Student: The target is a bacterial phosphotyrosine protein phosphatase I domain-containing protein.

Target sequence: MSETVRVLFLCSGNACRSQMAEAFLRHLGGARFEVYSAGSEPTGIHPLTYAVMAESGLDLAGHSSKSLSLFASERFDYIITVCDRARDRCPTFPGDSERIHWRFDDPAETVEGQLPHDRFRRVRDELRERIRLWVAAQQGLARRQAARSV

Starting nanobody: EVQLLESGGGLVQPGGSLRLSCAASGFTFSDAFMSWVRQAPGKGPEWVSGIDPNEGSTYYARSVEGRFTISRDNSKNTLYLQMNSLRAEDTAVYYCAKFDYDKKTGKWAPFDHRGQGTLVTVSS

The predicted pose of the binder on its target:
Amino acid sequence: MSETVRVLFLCSGNACRSQMAEAFLRHLGGARFEVYSAGSEPTGIHPLTYAVMAESGLDLAGHSSKSLSLFASERFDYIITVCDRARDRCPTFPGDSERIHWRFDDPAETVEGQLPHDRFRRVRDELRERIRLWVAAQQGLARRQAARSV
Amino acid sequence: EVQLLESGGGLVQPGGSLRLSCAASGFTFSDAFMSWVRQAPGKGPEWVSGIDPNEGSTYYARSVEGRFTISRDNSKNTLYLQMNSLRAEDTAVYYCAKFDYDKKTGKWAPFDHRGQGTLVTVSS
């Protein structure tokens, strides 16, 4: 099996969490993955999303905040929602996608006693680690599938 | 009308320093998240550094952290980038950029407003 794994990350705004997730999976997973992100109500990418991802060496200057309607007729192997609103409002996509939900705090939401850059960095780091573990699990699955076809 | 004018670029040897300036007008500068974006010949844009409004927190791409310092002077409506320990890979046109937030739509419009750029060439 040499076909790529197509992954769509969803949140409401496609401004923070799903952008971070797209960048991390593309970077950590490499060419095995075709990675996309979208939102139900795109708001543009938050400036702190650019900032904290660039601190990690991942440049989002070429990214855009996009409506999920652009993907309505596409097939994905995985559809991963990163906030509760996106999970609850996720439409049906063609094919037999595996749906996964990973809840993360909204870093753009003001929380008393927390600085915005600290919230953005924390959510970035949580997303990086979740995706690192998921990529490792996907590599293990690929090895098991290859062993069965011998 | 939003206007951003970059200056201070030039030819410099590796290890050298430059200070870029960006004169801003046509908006409330102290309310804006400001950034530097660079574009090397034949390449797409790269986000370099940003600074929160009112001399707030500063942010740097990993590739420039420890070498570049962003600052602002809200009394002069001017954004700065101090670039030290310059390397050949820093060669690019550097743009001052304003992030626009449209309160009516609740949307960010990044990179809609940027200046015409200033060329930095790092060569021995």
């Amino acid at each position: 099996m040499s076909e790529t794994v197509r992954v769509l990350f969803l949140c409401s705004g496609n401004a923070c969490r799903s952008q971070m997730a797209e960048a991390f999976l593309r970077h950590l997973g490499g060419a095995r993955f075709e990675v996309y992100s979208a939102g139900s109500e795109p708001t543009g990418i938050h400036p702190l999303t650019y900032a904290v991802m660039a601190e990690s060496g991942l440049d989002l200057a070429g990214h855009s905040s996009k409506s999920l309607s652009l993907f309505a007729s596409e097939r994905f192997d995985y559809i991963i929602t990163v906030c509760d609103r996106a999970r609850d409002r996720c439409p049906t996509f063609p094919g037999d996608s595996e749906r996964i939900h990973w809840r993360f705090d909204d870093p753009a939401e003001t929380v008393e006693g927390q600085l915005p850059h600290d919230r953005f960095r924390r959510v970035r780091d949580e997303l990086r680690e979740r995706i690192r573990l998921w990529v490792a699990a996907q590599q293990g699955l690929a090895r098991r599938q290859a062993a069965r076809s011998v | 009308e939003v206007q951003l004018l970059e200056s201070g670029g030039g030819l410099v040897q590796p290890g050298g320093s430059l200070r870029l300036s960006c004169a801003a007008s046509g908006f409330t500068f102290s309310d804006a998240f400001m950034s530097w974006v660079r574009q090397a010949p034949g390449k797409g844009p790269e986000w370099v550094s940003g600074i929160d409004p009112n001399e707030g927190s500063t942010y740097y791409a990993r590739s420039v952290e420890g070498r570049f310092t962003i600052s602002r002077d809200n009394s002069k409506n001017t954004l700065y980038l101090q670039m030290n320990s310059l390397r050949a890979e820093d060669t690019a046109v550097y743009y001052c950029a304003k992030f626009d937030y449209d309160k009516k739509t609740g949307k960010w419009a990044p990179f809609d407003h940027r200046g015409q750029g200033t060329l930095v060439t790092v060569s021995s």

Tutor: Every structure and outcome here is predicted; none is measured.

Student: What does F99L, in the binder's CDR3, do?

Tutor: It ranks far lower than the starting design, which remains the parent. Binder F99 rests against target P47 and Y50, and with leucine there is no reliably placed complex. Flat rings pair well with proline and tyrosine, so a branched side chain may be a poor substitute.

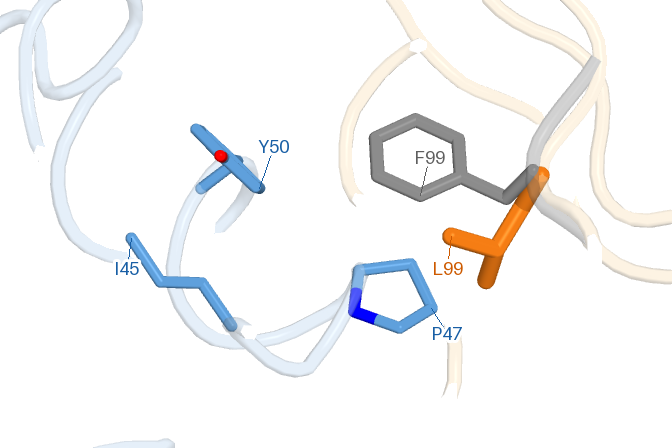
F99L laid onto the parent's pose, with the old side chain gray, the new one orange and target I45, P47 and Y50 blue. Dashes in these pictures mark polar contacts in a single prediction; the text follows the consensus of the predictions, so the two can differ.

Student: And F33N, in CDR1?

Tutor: Computed binding goes down sharply. The parent's F33 lies against target P47, while the asparagine design has no dependable pose. A small polar amide probably cannot cover the proline's nonpolar ring.

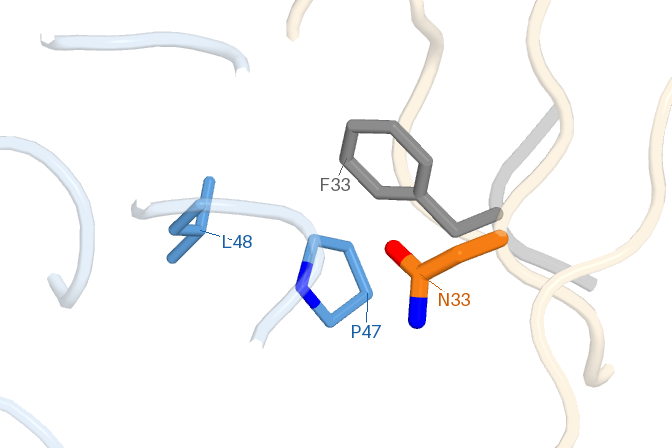
F33N beside target P47 and L48.

Student: How does F99G fare?

Tutor: Far lower than the parent. Glycine removes the side chain that meets target P47 and Y50, and the binder's placement becomes uncertain. It may both leave a gap and loosen the base of CDR3.

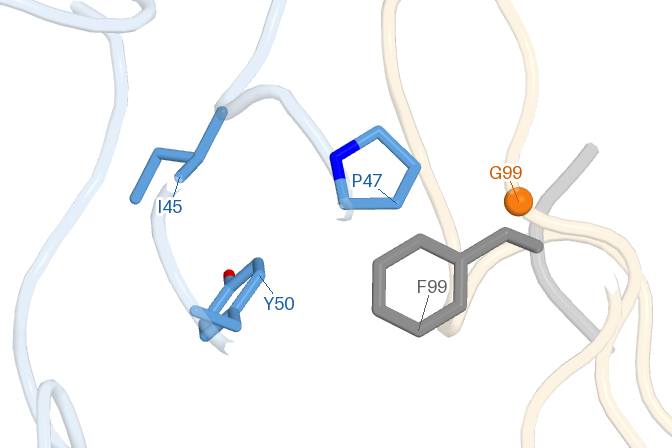
F99G with target I45, P47 and Y50.

Student: What about F99Y?

Tutor: That ranks lower, though the drop is milder than with leucine or glycine. Tyrosine touches target P47 and Y50 just as phenylalanine does, so the contacts don't explain the loss. Perhaps the added hydroxyl is hard to accommodate.

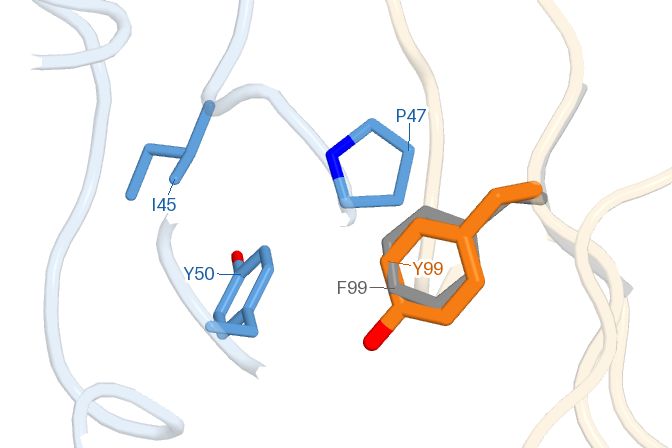
F99Y near target I45, P47 and Y50.

Student: Further along CDR3, what happens with W108M?

Tutor: Computed binding goes down a long way. Binder W108 spreads across the target's G44, I45, H46 and P47, and its backbone hydrogen-bonds to that of target T43. The methionine design cannot be placed with confidence. Methionine could make the same backbone bond in principle, which suggests that the broad indole ring is what is missed.

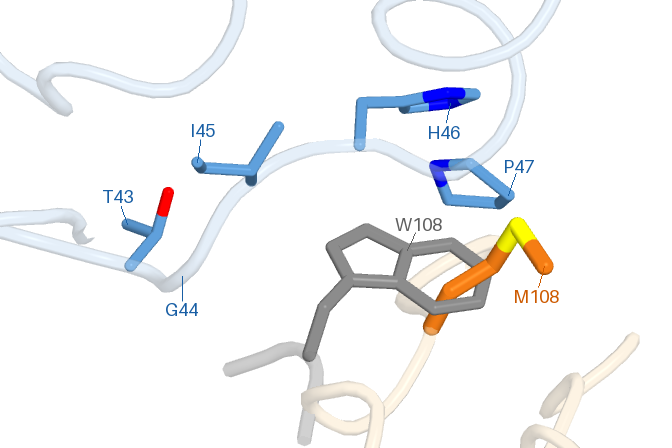
W108M laid onto the parent's pose, with target T43 through P47.

Student: What does F33W do?

Tutor: It ranks higher and becomes the parent. Where phenylalanine meets only target P47, tryptophan also reaches L48, plausibly covering more of this nonpolar patch of helix. Elsewhere, binder Y59 gains a hydrogen bond to target H117, and binder W108 loses touch with target I45, so the effect may not be purely local.

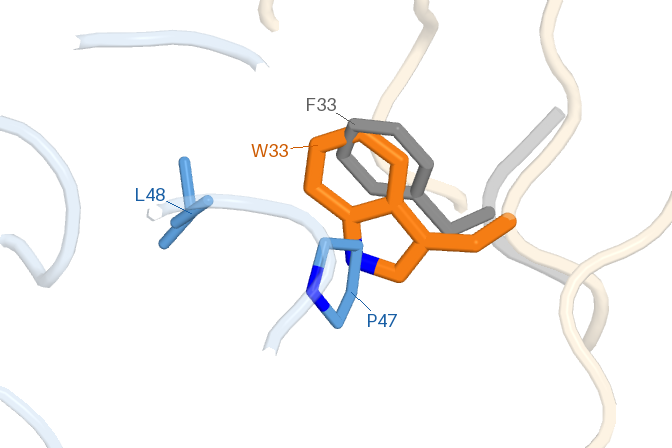
F33W beside target P47 and L48.

Student: From there, how about W33Y?

Tutor: The design ranks far lower, so W33 stays. Tryptophan's fit against target P47 and L48 gives way to an uncertain pose. Being aromatic is apparently not enough: tyrosine has a smaller ring surface and brings a hydroxyl toward nonpolar partners.

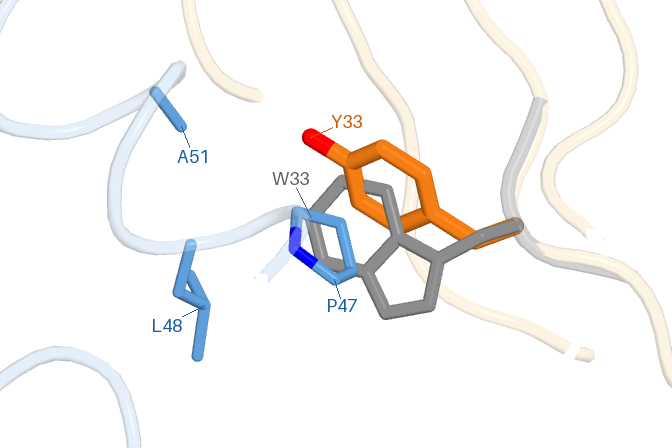
W33Y laid onto the parent's pose, with target P47, L48 and A51.

Student: What does F99L do with W33 in place?

Tutor: Computed binding goes down, less steeply than it does from the starting design. Leucine keeps the contact with target P47 but loses Y50, while binder W108 regains target I45. This supports the idea that a ring at binder position 99 helps span the proline and tyrosine.

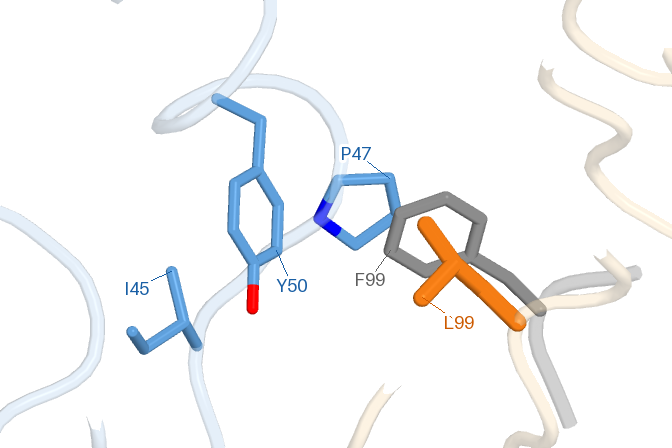
F99L with target I45, P47 and Y50.

Student: And F111L, near the end of CDR3?

Tutor: This one ranks higher, and the parent now carries F33W+F111L. Both the old phenylalanine and the new leucine sit against target Y50, so the contacts offer no clear reason. The smaller side chain may simply fit more comfortably beside that ring.

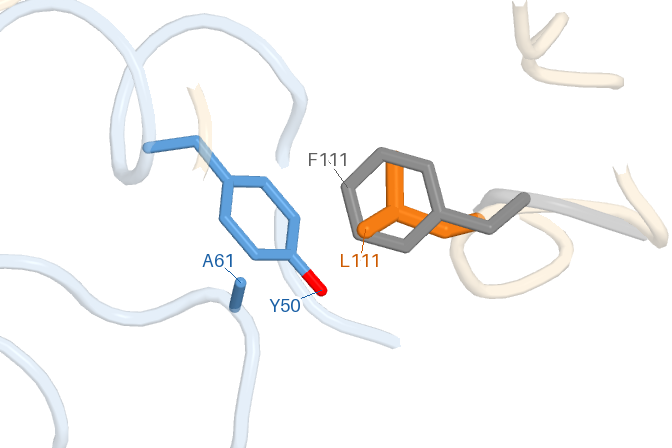
F111L near target Y50 and A61.

Student: In CDR2, how does Y59D do?

Tutor: It ranks far below the parent. Binder Y59 lies against target L48, A51 and H117 and hydrogen-bonds to that histidine. With aspartate, no trustworthy pose emerges. It is probably too short for these contacts, and its charge would be costly to bury beside leucine and alanine.

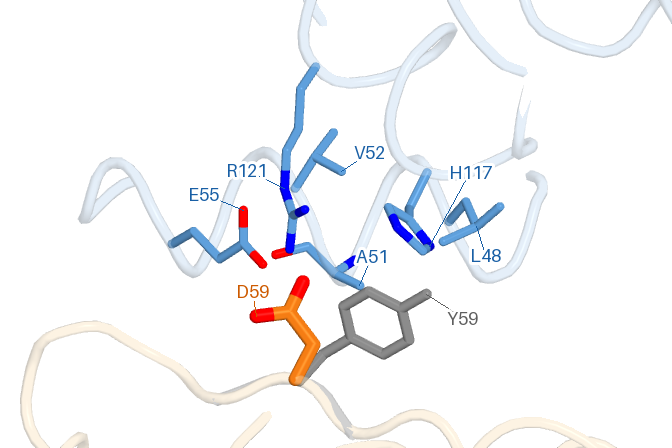
Y59D laid onto the parent's pose, with target residues including L48, A51 and H117.

Student: What about K107Q, in CDR3?

Tutor: Computed binding is essentially unchanged, and the parent keeps K107. Either residue touches target T43, and glutamine adds a hydrogen bond to the backbone of target P42. Such a bond may earn little when it merely replaces one made with water.

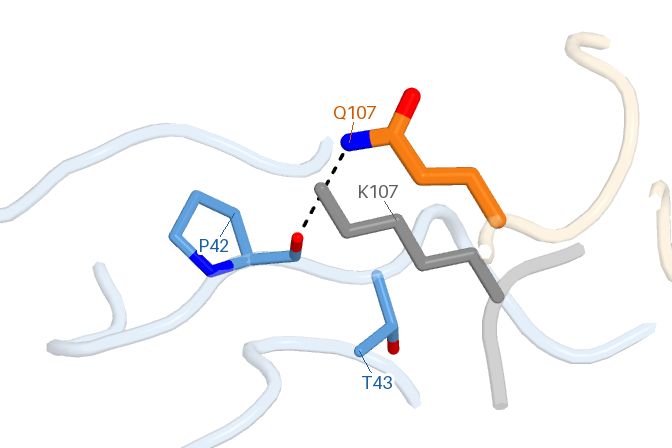
K107Q beside target P42 and T43.

Student: How does W108K turn out?

Tutor: Computed binding goes down steeply. In the parent, W108 leans on target H46 and P47 and makes its backbone hydrogen bond to target T43. Lysine only grazes target G44, the binder shifts, and binder K107 loses contact with T43. Together with the methionine result, this suggests that a flexible chain cannot replace the indole as an anchor.

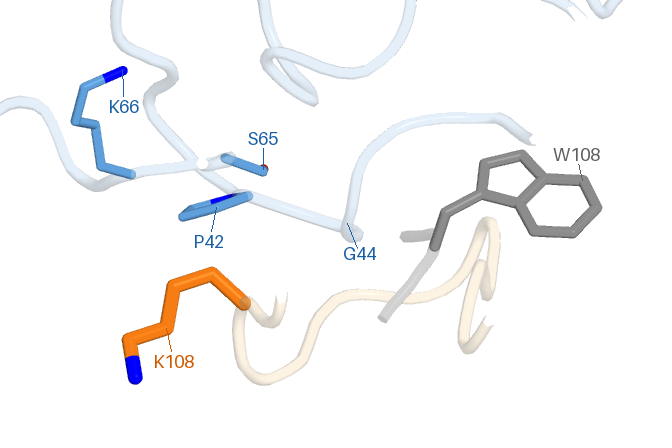
W108K with the old binder laid onto the new pose, near target P42, G44, S65 and K66.

Student: And Y59M?

Tutor: It ranks far lower. Methionine keeps tyrosine's contacts with target L48, A51 and H117 and adds V52 and E55, while binder W108 picks up target I45. But the hydrogen bond to H117 is gone, along with the ring. Touching more residues does not seem to make up for that.

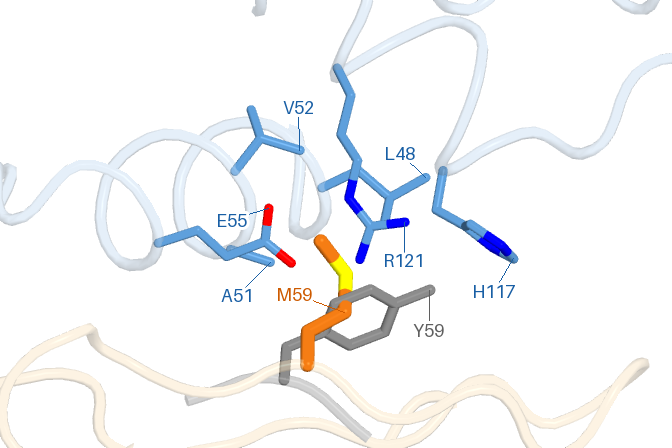
Y59M among target L48, A51, V52, E55, H117 and R121.

Student: What happens with F99H?

Tutor: Computed binding goes up, and H99 joins W33 and L111 in the parent. Histidine meets target P47 and Y50, as phenylalanine does. Binder W108 regains target I45, but that also happens in lower-ranking designs, so the contacts don't settle the cause. One reading fits all the variants here: the site prefers a flat ring, which glycine and leucine lack, and a compact one, with tyrosine too long.

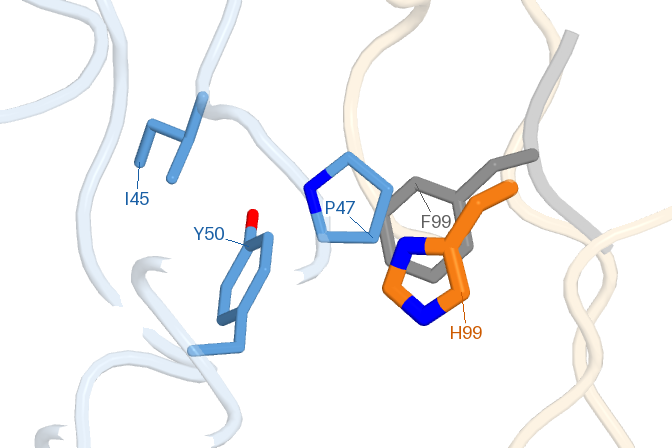
F99H with target I45, P47 and Y50.

Student: How about Y59R?

Tutor: That design ranks far lower, leaving the parent as it is. Arginine still reaches target L48, A51 and H117, but lacks tyrosine's hydrogen bond to the histidine and brings a charge beside nonpolar residues. Since aspartate and methionine also fall well short, the position probably benefits from tyrosine's ring, its hydroxyl or both; these mutations don't separate the two.

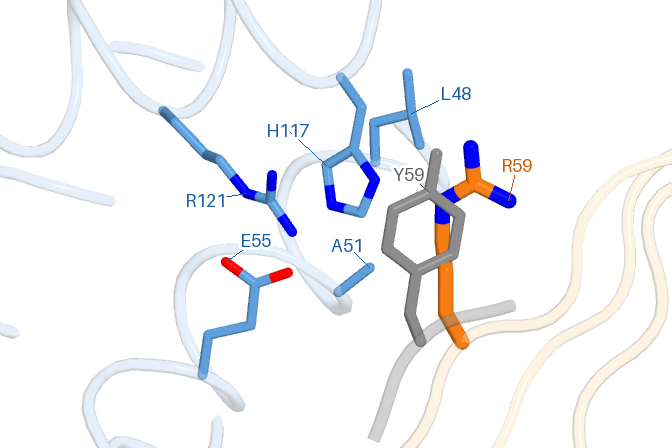
Y59R among target L48, A51, E55, H117 and R121.

Student: Which design ranks highest overall?

Tutor: The one carrying F33W+F99H+F111L. It ranks far higher than the start, and its interface is predicted with confidence.

Its sequence: EVQLLESGGGLVQPGGSLRLSCAASGFTFSDAWMSWVRQAPGKGPEWVSGIDPNEGSTYYARSVEGRFTISRDNSKNTLYLQMNSLRAEDTAVYYCAKHDYDKKTGKWAPLDHRGQGTLVTVSS

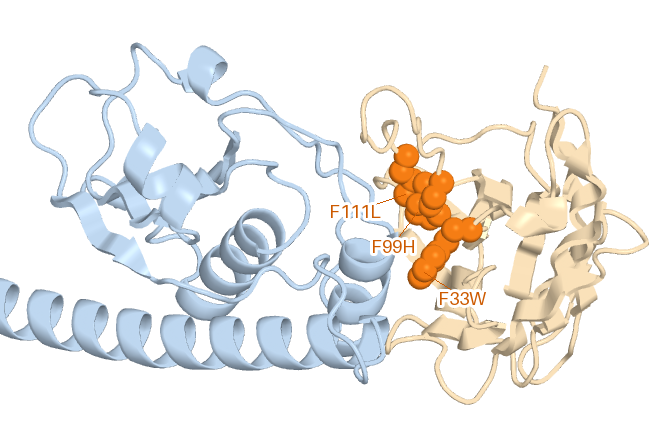
The whole final complex, with the target pale blue, the binder pale orange and the side chains from F33W+F99H+F111L as orange spheres.

Student: So what does this target want from a binder?

Tutor: The predictions favor covering the target's helical patch at P47, L48, Y50 and A51 with well-fitted, mostly ring-shaped side chains. On the binder, that means a broad tryptophan at 33 over target P47 and L48, a compact histidine at 99 against P47 and Y50, and leucine rather than phenylalanine at 111 beside Y50. They also favor keeping binder W108 along the target stretch from T43 to P47, and binder Y59 against target L48 and A51, hydrogen-bonded to H117. Binder position 107 accepts lysine or glutamine.

The binder's framework contributes too: W47 sits against target Y50, A51 and A54, and R62 hydrogen-bonds to the backbone of target A54 and S56, though no mutation tests either.

The predictions disfavor flexible chains at binder position 108, charged residues or methionine at 59, asparagine or tyrosine at 33, and glycine, leucine or tyrosine at 99. An added contact or hydrogen bond does not by itself raise computed binding; a side chain whose shape suits its site appears to matter more.